# A nanobody against a DUF2147 domain: greasy strands and charged loops

The site on this alphaproteobacterial DUF2147 domain-containing protein posed a mixed chemical problem. Its strands offered hydrophobic side chains, while the surrounding loops carried aspartates interspersed with arginines. A binder had to cover the former without stranding the charges of the latter. All structures and outcomes here were computed, and none was measured.

Target sequence: MILRAFRSACAALCLALGAISAAQAAEPTGTWLTQNGDAHIRIAKCGTGMCGTIVWLRDPVDPTTGEAPIDMRNPDPSKRGRKVMGLRIFAMTPDNNGAYSGPIYSTDDGNTYPAKITLRPDEYLEIQGCSGSVCGKELWRKVE

Starting nanobody: EVQLVESGGGLVQAGGSLRLSCVASGISFLFNRLAWYRQPPGNERDWVATISSFLIFYADSVKGRFTVSRDNAKNTLYLQMNSLEPEDTATYYCWDNGNKIWGQGTLVTVSS

Predicted structure:
Amino acid sequence: MILRAFRSACAALCLALGAISAAQAAEPTGTWLTQNGDAHIRIAKCGTGMCGTIVWLRDPVDPTTGEAPIDMRNPDPSKRGRKVMGLRIFAMTPDNNGAYSGPIYSTDDGNTYPAKITLRPDEYLEIQGCSGSVCGKELWRKVE
Amino acid sequence: EVQLVESGGGLVQAGGSLRLSCVASGISFLFNRLAWYRQPPGNERDWVATISSFLIFYADSVKGRFTVSRDNAKNTLYLQMNSLEPEDTATYYCWDNGNKIWGQGTLVTVSS
Repeated sequence: MILRAFRSACAALCLALGAISAAQAAEPTGTWLTQNGDAHIRIAKCGTGMCGTIVWLRDPVDPTTGEAPIDMRNPDPSKRGRKVMGLRIFAMTPDNNGAYSGPIYSTDDGNTYPAKITLRPDEYLEIQGCSGSVCGKELWRKVE
Repeated sequence: EVQLVESGGGLVQAGGSLRLSCVASGISFLFNRLAWYRQPPGNERDWVATISSFLIFYADSVKGRFTVSRDNAKNTLYLQMNSLEPEDTATYYCWDNGNKIWGQGTLVTVSS
């Protein structure tokens, strides 16, 4: 009777410590593979927030031009020649819920959209992006 | 509820043009790798074109005639089809690779 109570209390304490340690340790930093497989995004601290930069492309050569992909859909004509490799696509700030929020730049249409990144307990990074009232979610997997 | 709805199919004479649309509801196309496929009558579904985050790819049979584009603000994928040929007759499907979902299809018939 008493030994069962001690085992249960010890197991609960160990589980609580394990859960607390896992929840406390993780930040969204590192290199992440986008869900669609098109890029690796390096996330690093920048000021009080997190910045995401493209550091790898699935398709590093544009088959039409034979050159590296460029930011060709940017609304500013002077920026259209810049390479997709190395672009900063977001600089997000912490919110009150352990996530980071802010605009994300989309190279596929040259627009910026509100987004939120959340590090999940299973070590996937959840990206929620919204276009108007319609929001979608992706899971990015850590590369390193 | 998540769904993709294609529209813009119909009957057109050879040499003509059509523009297909695929509108998503319940999800955003933002950051997704999207594609068009087509299924000719009595045949398997064939790849037509893919638009990734950075690049656009076409099947050899449609290069120079078809153009894929997207409007993320409208949550819409487009296929502009020019210089249509009878062999382009098929049901055209939208595919969202990120969410692993198909649209319902829209029929294109090209008469000689």

Numbering is sequential along each chain rather than by an antibody scheme. Each variant was compared with the parent sequence, meaning the best design up to that point.

## The CDR2 tip and its neighbours

With histidine in place of the binder's Asn32 and isoleucine in place of Phe54, the first variant was predicted to perform worse than the parent sequence. Asn32 had only grazed the target, whereas Phe54 had nestled among the target's Asp38, Ala39, Ile54, Leu57, Val84 and Thr107. Losing that ring was the likelier cause, but the replacements came together and the variant had no reliable pose.

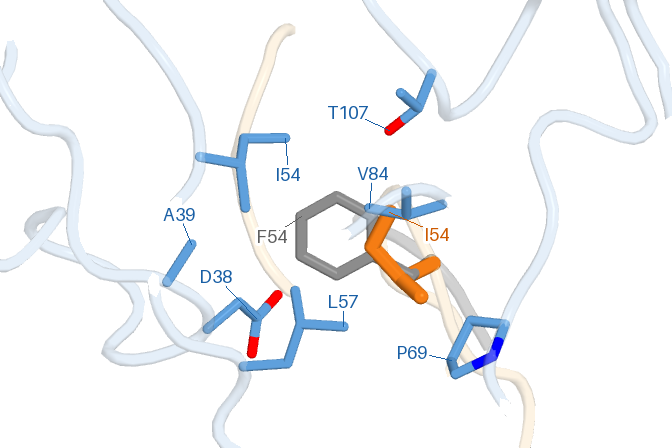
Isoleucine in place of Phe54, laid onto the parent's pose near target Ala39, Ile54 and Leu57, with the old side chain gray, the new one orange and target residues blue. Each close-up shows one of several predicted models, with close polar atoms joined by dashes; a bond that most other predictions lack is treated as absent in the text.

Given leucine in place of Phe57, the binder appeared in the model to underperform its parent. The ring had rested on the target's Asp59 and Pro63. Leucine may have covered them less well, though again no dependable pose emerged.

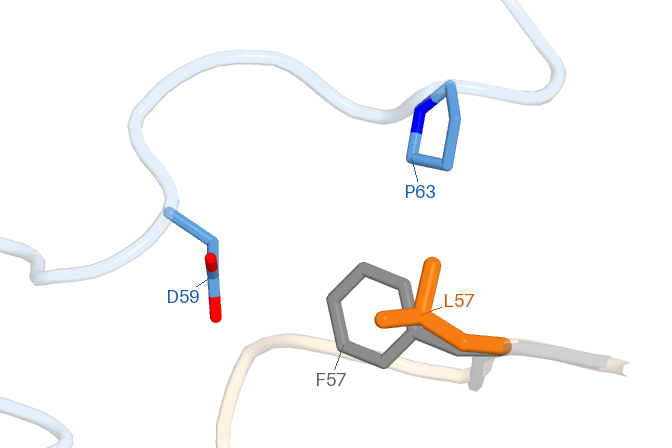
Leucine in place of Phe57, laid onto the parent's pose beside target Asp59 and Pro63.

Arginine in place of Ile56 gave the target a far tighter predicted partner, which became the parent sequence. Isoleucine had leaned on the target's Arg73. Arginine formed a salt bridge with target Asp108 and hydrogen-bonded to its backbone, while the binder's Phe54 gained a backbone hydrogen bond to Arg73. Together these seemed to outweigh having two positive charges close together.

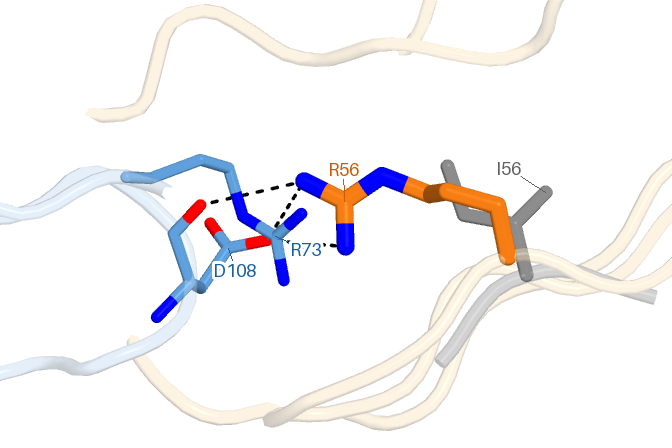
Arginine in place of Ile56, with target Arg73 and Asp108.

## CDR1, CDR3 and the surface around target Asn36

Once leucine stood in place of Ser28, glutamate in place of Arg33 and aspartate in place of Gly98, the binder became tighter in the prediction, and all three were carried forward. Leu28 packed against the target's Val134, Cys135 and Gly136, which serine had merely brushed. Glu33 traded arginine's salt bridges with target Asp38 and Asp59 for one with Arg58. Asp98 lay against target Asn36, giving up glycine's backbone hydrogen bond to Gln35. Both new acids had target acids nearby, and no single replacement could be credited.

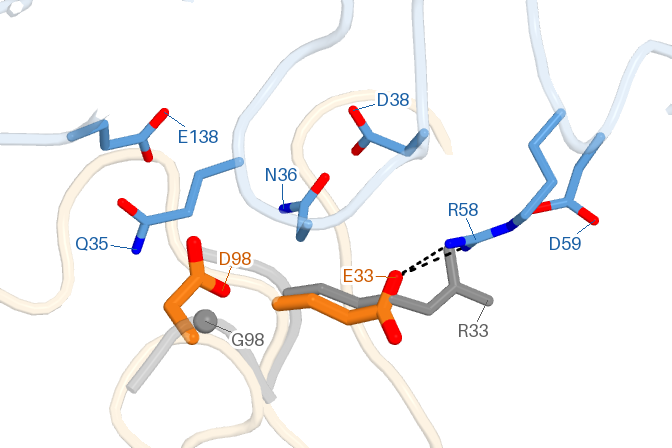
Glutamate in place of Arg33 and aspartate in place of Gly98, with target Gln35, Asn36, Asp38, Arg58, Asp59 and Glu138.

The variant with threonine in place of Leu55 and methionine in place of Asp98 was computed to perform worse than the parent sequence. Leucine had covered the target's Asp59, Asp62 and Pro69, while threonine scarcely reached that loop. Met98 lay on target Gln35 instead of Asn36. The lost packing at position 55 may have contributed.

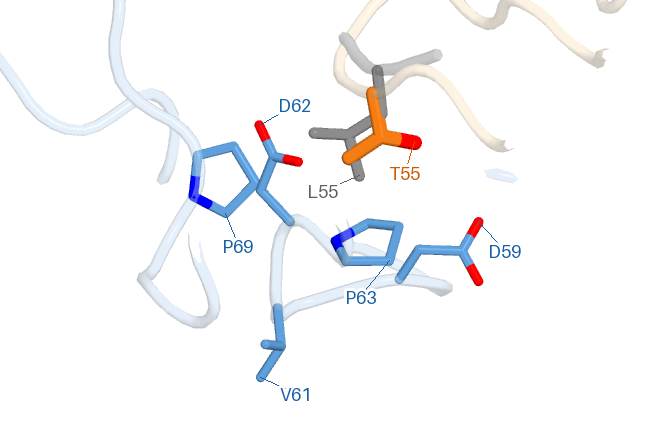
Threonine in place of Leu55, with target Asp59, Asp62, Pro63 and Pro69.

With tryptophan in place of Phe31 and aspartate in place of Glu33, the binder's predicted binding fell far below the parent's. The larger ring kept target Ile104 but left Ser106 for Gly129 and Glu138. Asp33 hydrogen-bonded to target Asn36 and made no bridge to Arg58. The whole pose shifted, drawing the binder's Phe54 off target Leu57, perhaps to accommodate the bulkier ring.

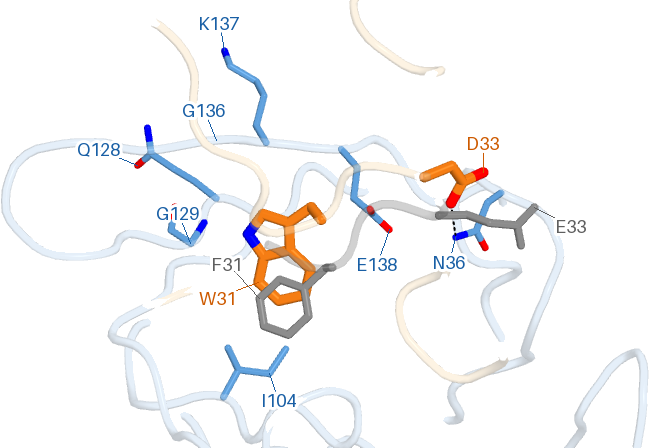
Tryptophan in place of Phe31 and aspartate in place of Glu33, with target Asn36, Ile104, Gly129 and Glu138.

Arginine in place of Asn32, with isoleucine in place of Asp98, offered the target a looser modelled partner. Like asparagine, Arg32 only skimmed the surface. Ile98 packed on target Gln35 and Asn36 and removed an acid from beside Glu138, while the binder's Phe31 lost target Ser106. These contacts did not readily explain the decline.

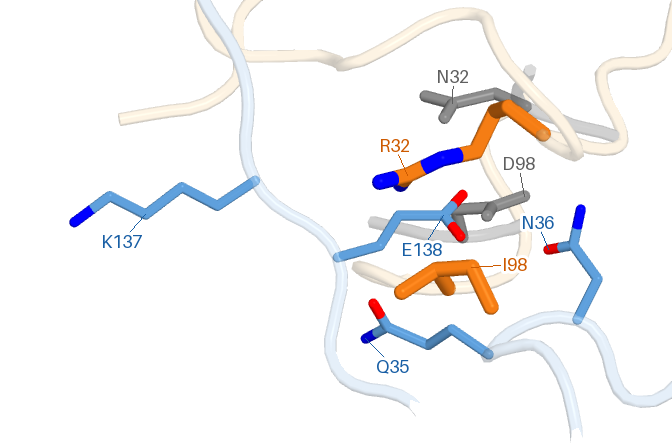
Isoleucine in place of Asp98 and arginine in place of Asn32, with target Gln35, Asn36, Lys137 and Glu138.

Once tyrosine was introduced in place of Phe31 and asparagine in place of Ser53, the binder became much weaker by prediction. Phe31 had rested on target Ile104 and Ser106, and Ser53 had made backbone hydrogen bonds with Thr107 and Asp108. Both replacements added bulk at close quarters, but without a trustworthy pose crowding remained a guess.

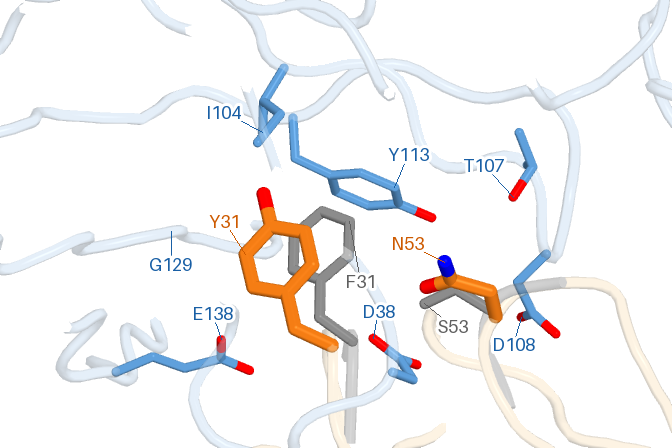
Tyrosine in place of Phe31 and asparagine in place of Ser53, laid onto the parent's pose near target Asp38, Ile104, Thr107 and Asp108.

## CDR2 along the target's aspartate loops

The form with serine in place of Leu55 and lysine in place of Phe57 was predicted to perform better, and became the parent sequence. Hydrophobic packing gave way to polar pairing: Ser55 hydrogen-bonded to the target's Arg58 and Asp59, and Lys57 formed a salt bridge with Asp59 despite the nearby Arg58. The pair probably suited this charged loop better. Elsewhere, the binder's Phe31 moved from target Ile104 and Ser106 to Ile127 and Gln128, and Glu33 lost its salt bridge.

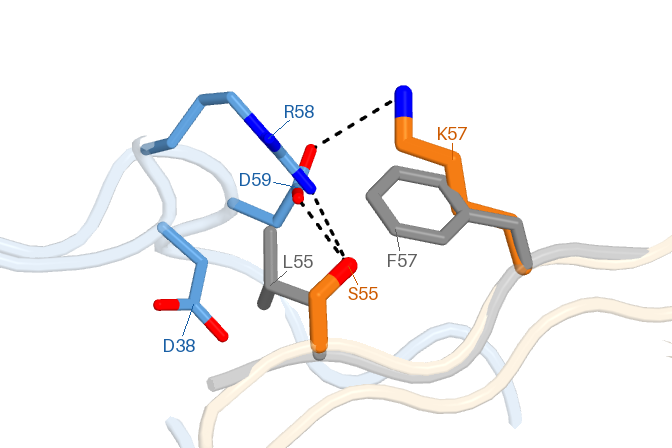
Serine in place of Leu55 and lysine in place of Phe57, with the old binder laid onto the new pose beside target Asp38, Arg58 and Asp59.

With proline in place of Ser53, the binder appeared computationally to roughly match its parent, which was retained. Serine's backbone hydrogen bond to target Asp38 disappeared and proline made only glancing contact, suggesting that this bond was dispensable.

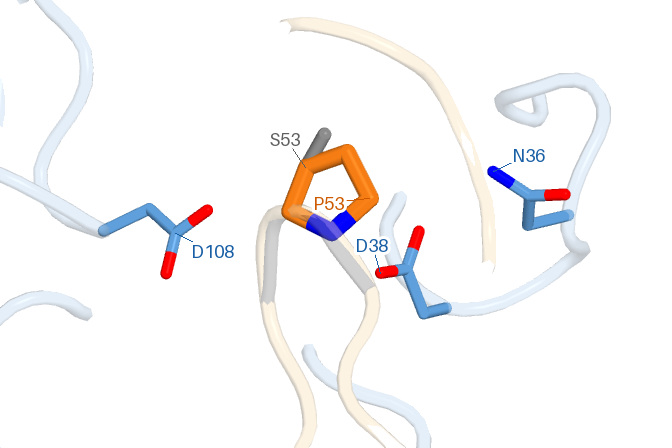
Proline in place of Ser53, with target Asn36, Asp38 and Asp108.

Asparagine in place of Ser55 and serine in place of Tyr58 left the target with a far looser predicted partner. Asn55 kept the hydrogen bond to target Asp59 but not the one to Arg58, and Ser58 abandoned tyrosine's contact with target Pro63. The binder's Arg56 and Lys57 also lost their salt bridges, so either replacement may have unsettled the whole loop.

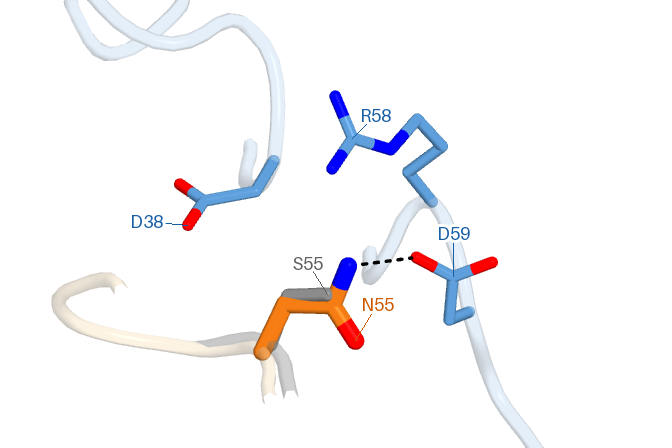
Asparagine in place of Ser55, with target Asp38, Arg58 and Asp59.

With threonine in place of Ser53 and lysine in place of Arg56, the modelled binder became neither appreciably tighter nor weaker, and the parent stayed. Threonine preserved the backbone hydrogen bond to target Asp38. Lysine let go of target Asp108 and only brushed Pro63. Arginine's salt bridge therefore seemed less essential, at least in this background, than its earlier gain had suggested.

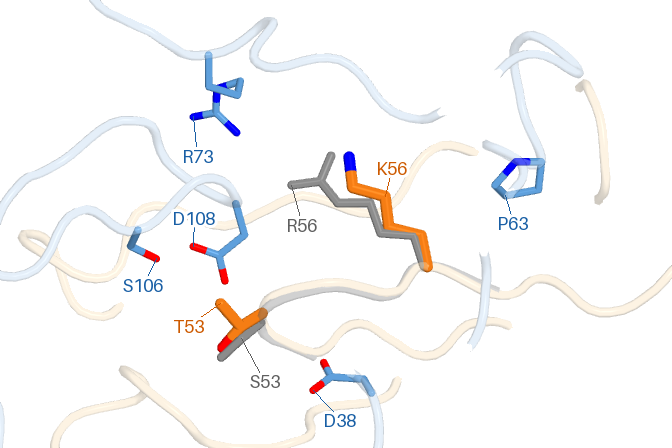
Threonine in place of Ser53 and lysine in place of Arg56, with target Asp38, Pro63, Arg73 and Asp108.

Carrying only leucine in place of Phe54, the next variant performed far worse in the prediction. The ring had packed against the target's Asp38, Ala39, Ile41, Ile54 and Leu57. Leucine kept the backbone hydrogen bond to Asp38 but packed only on Leu57. Hydrophobicity alone was apparently insufficient, and the pocket seemed to need the ring's size and shape.

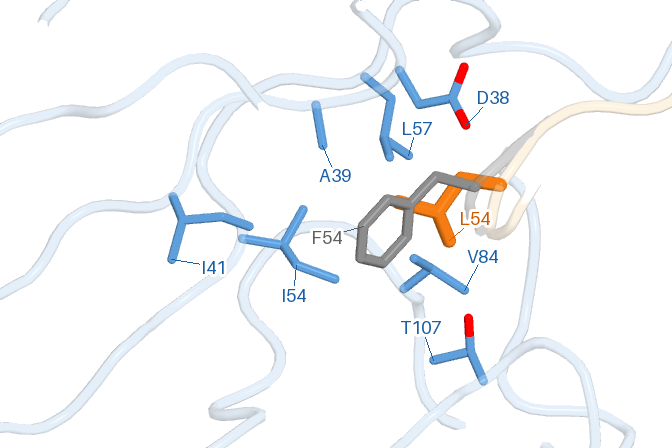
Leucine in place of Phe54, with target Asp38, Ala39, Ile41, Ile54 and Leu57.

With tyrosine in place of Lys57, the binder was expected to underperform the parent sequence. Tyrosine hydrogen-bonded to target Arg58 and Asp59 but could not reproduce the salt bridge with Asp59, and the binder's Arg56 lost its bridge too. Positive charge seemed to serve better here than a neutral ring.

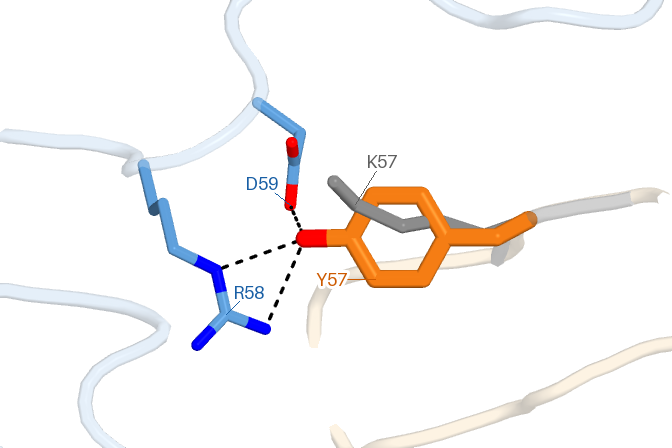
Tyrosine in place of Lys57, with target Arg58 and Asp59.

Proline in place of Ile51, tyrosine in place of Phe54 and leucine in place of Arg56 made a far looser predicted partner for the target. Ile51 had hardly touched target Asp108, Phe54 had filled the pocket, and Arg56 had paired with Asp108. No convincing pose was found, so a distorted backbone, a buried hydroxyl and a lost charge all remained possible causes.

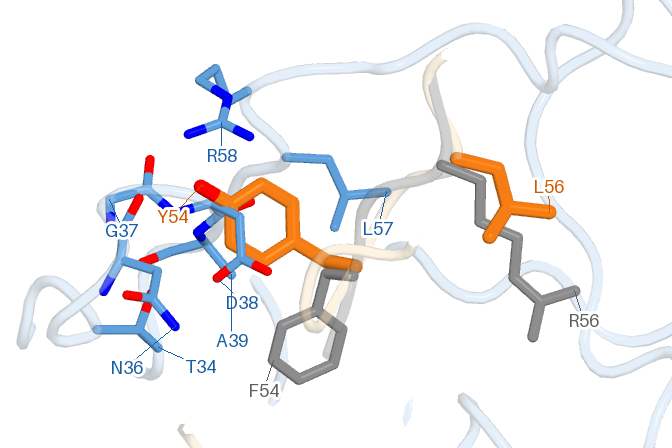
Tyrosine in place of Phe54 and leucine in place of Arg56, laid onto the parent's pose near target Asn36, Asp38, Ala39, Leu57 and Arg58.

## The assembled interface

The best design overall carried Leu28, Glu33, Ser55, Arg56, Lys57 and Asp98. It was predicted to bind far better than the starting nanobody, with a confidently modelled interface.

Final sequence: EVQLVESGGGLVQAGGSLRLSCVASGILFLFNELAWYRQPPGNERDWVATISSFSRKYADSVKGRFTVSRDNAKNTLYLQMNSLEPEDTATYYCWDNDNKIWGQGTLVTVSS

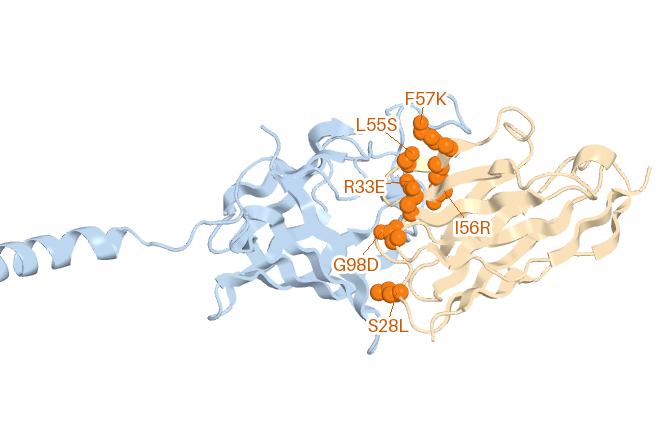
The final complex, with the target pale blue, the binder pale orange and side chains that differ from the start as orange spheres.

The predictions favored hydrophobic side chains on the target's strands: the binder's Phe54 in the pocket by Ala39, Ile41, Ile54 and Leu57, Phe31 against Ile127 to Gly129, and Leu28 and Leu30 near Val134 and Tyr113, respectively. Against the loops they favored polar partners, with the binder's Ser55 and Lys57 addressing target Asp59, and its Arg56, framework Arg70 and Asn72 addressing Asp108. Position 53 tolerated proline, and threonine alongside lysine at 56.

The clearest things to avoid were an aliphatic side chain at binder position 54 and tyrosine in place of Lys57. Larger rings at 31, hydrophobic residues at 98 and loss of Tyr58 were also disfavored, though only ever in combination with other replacements.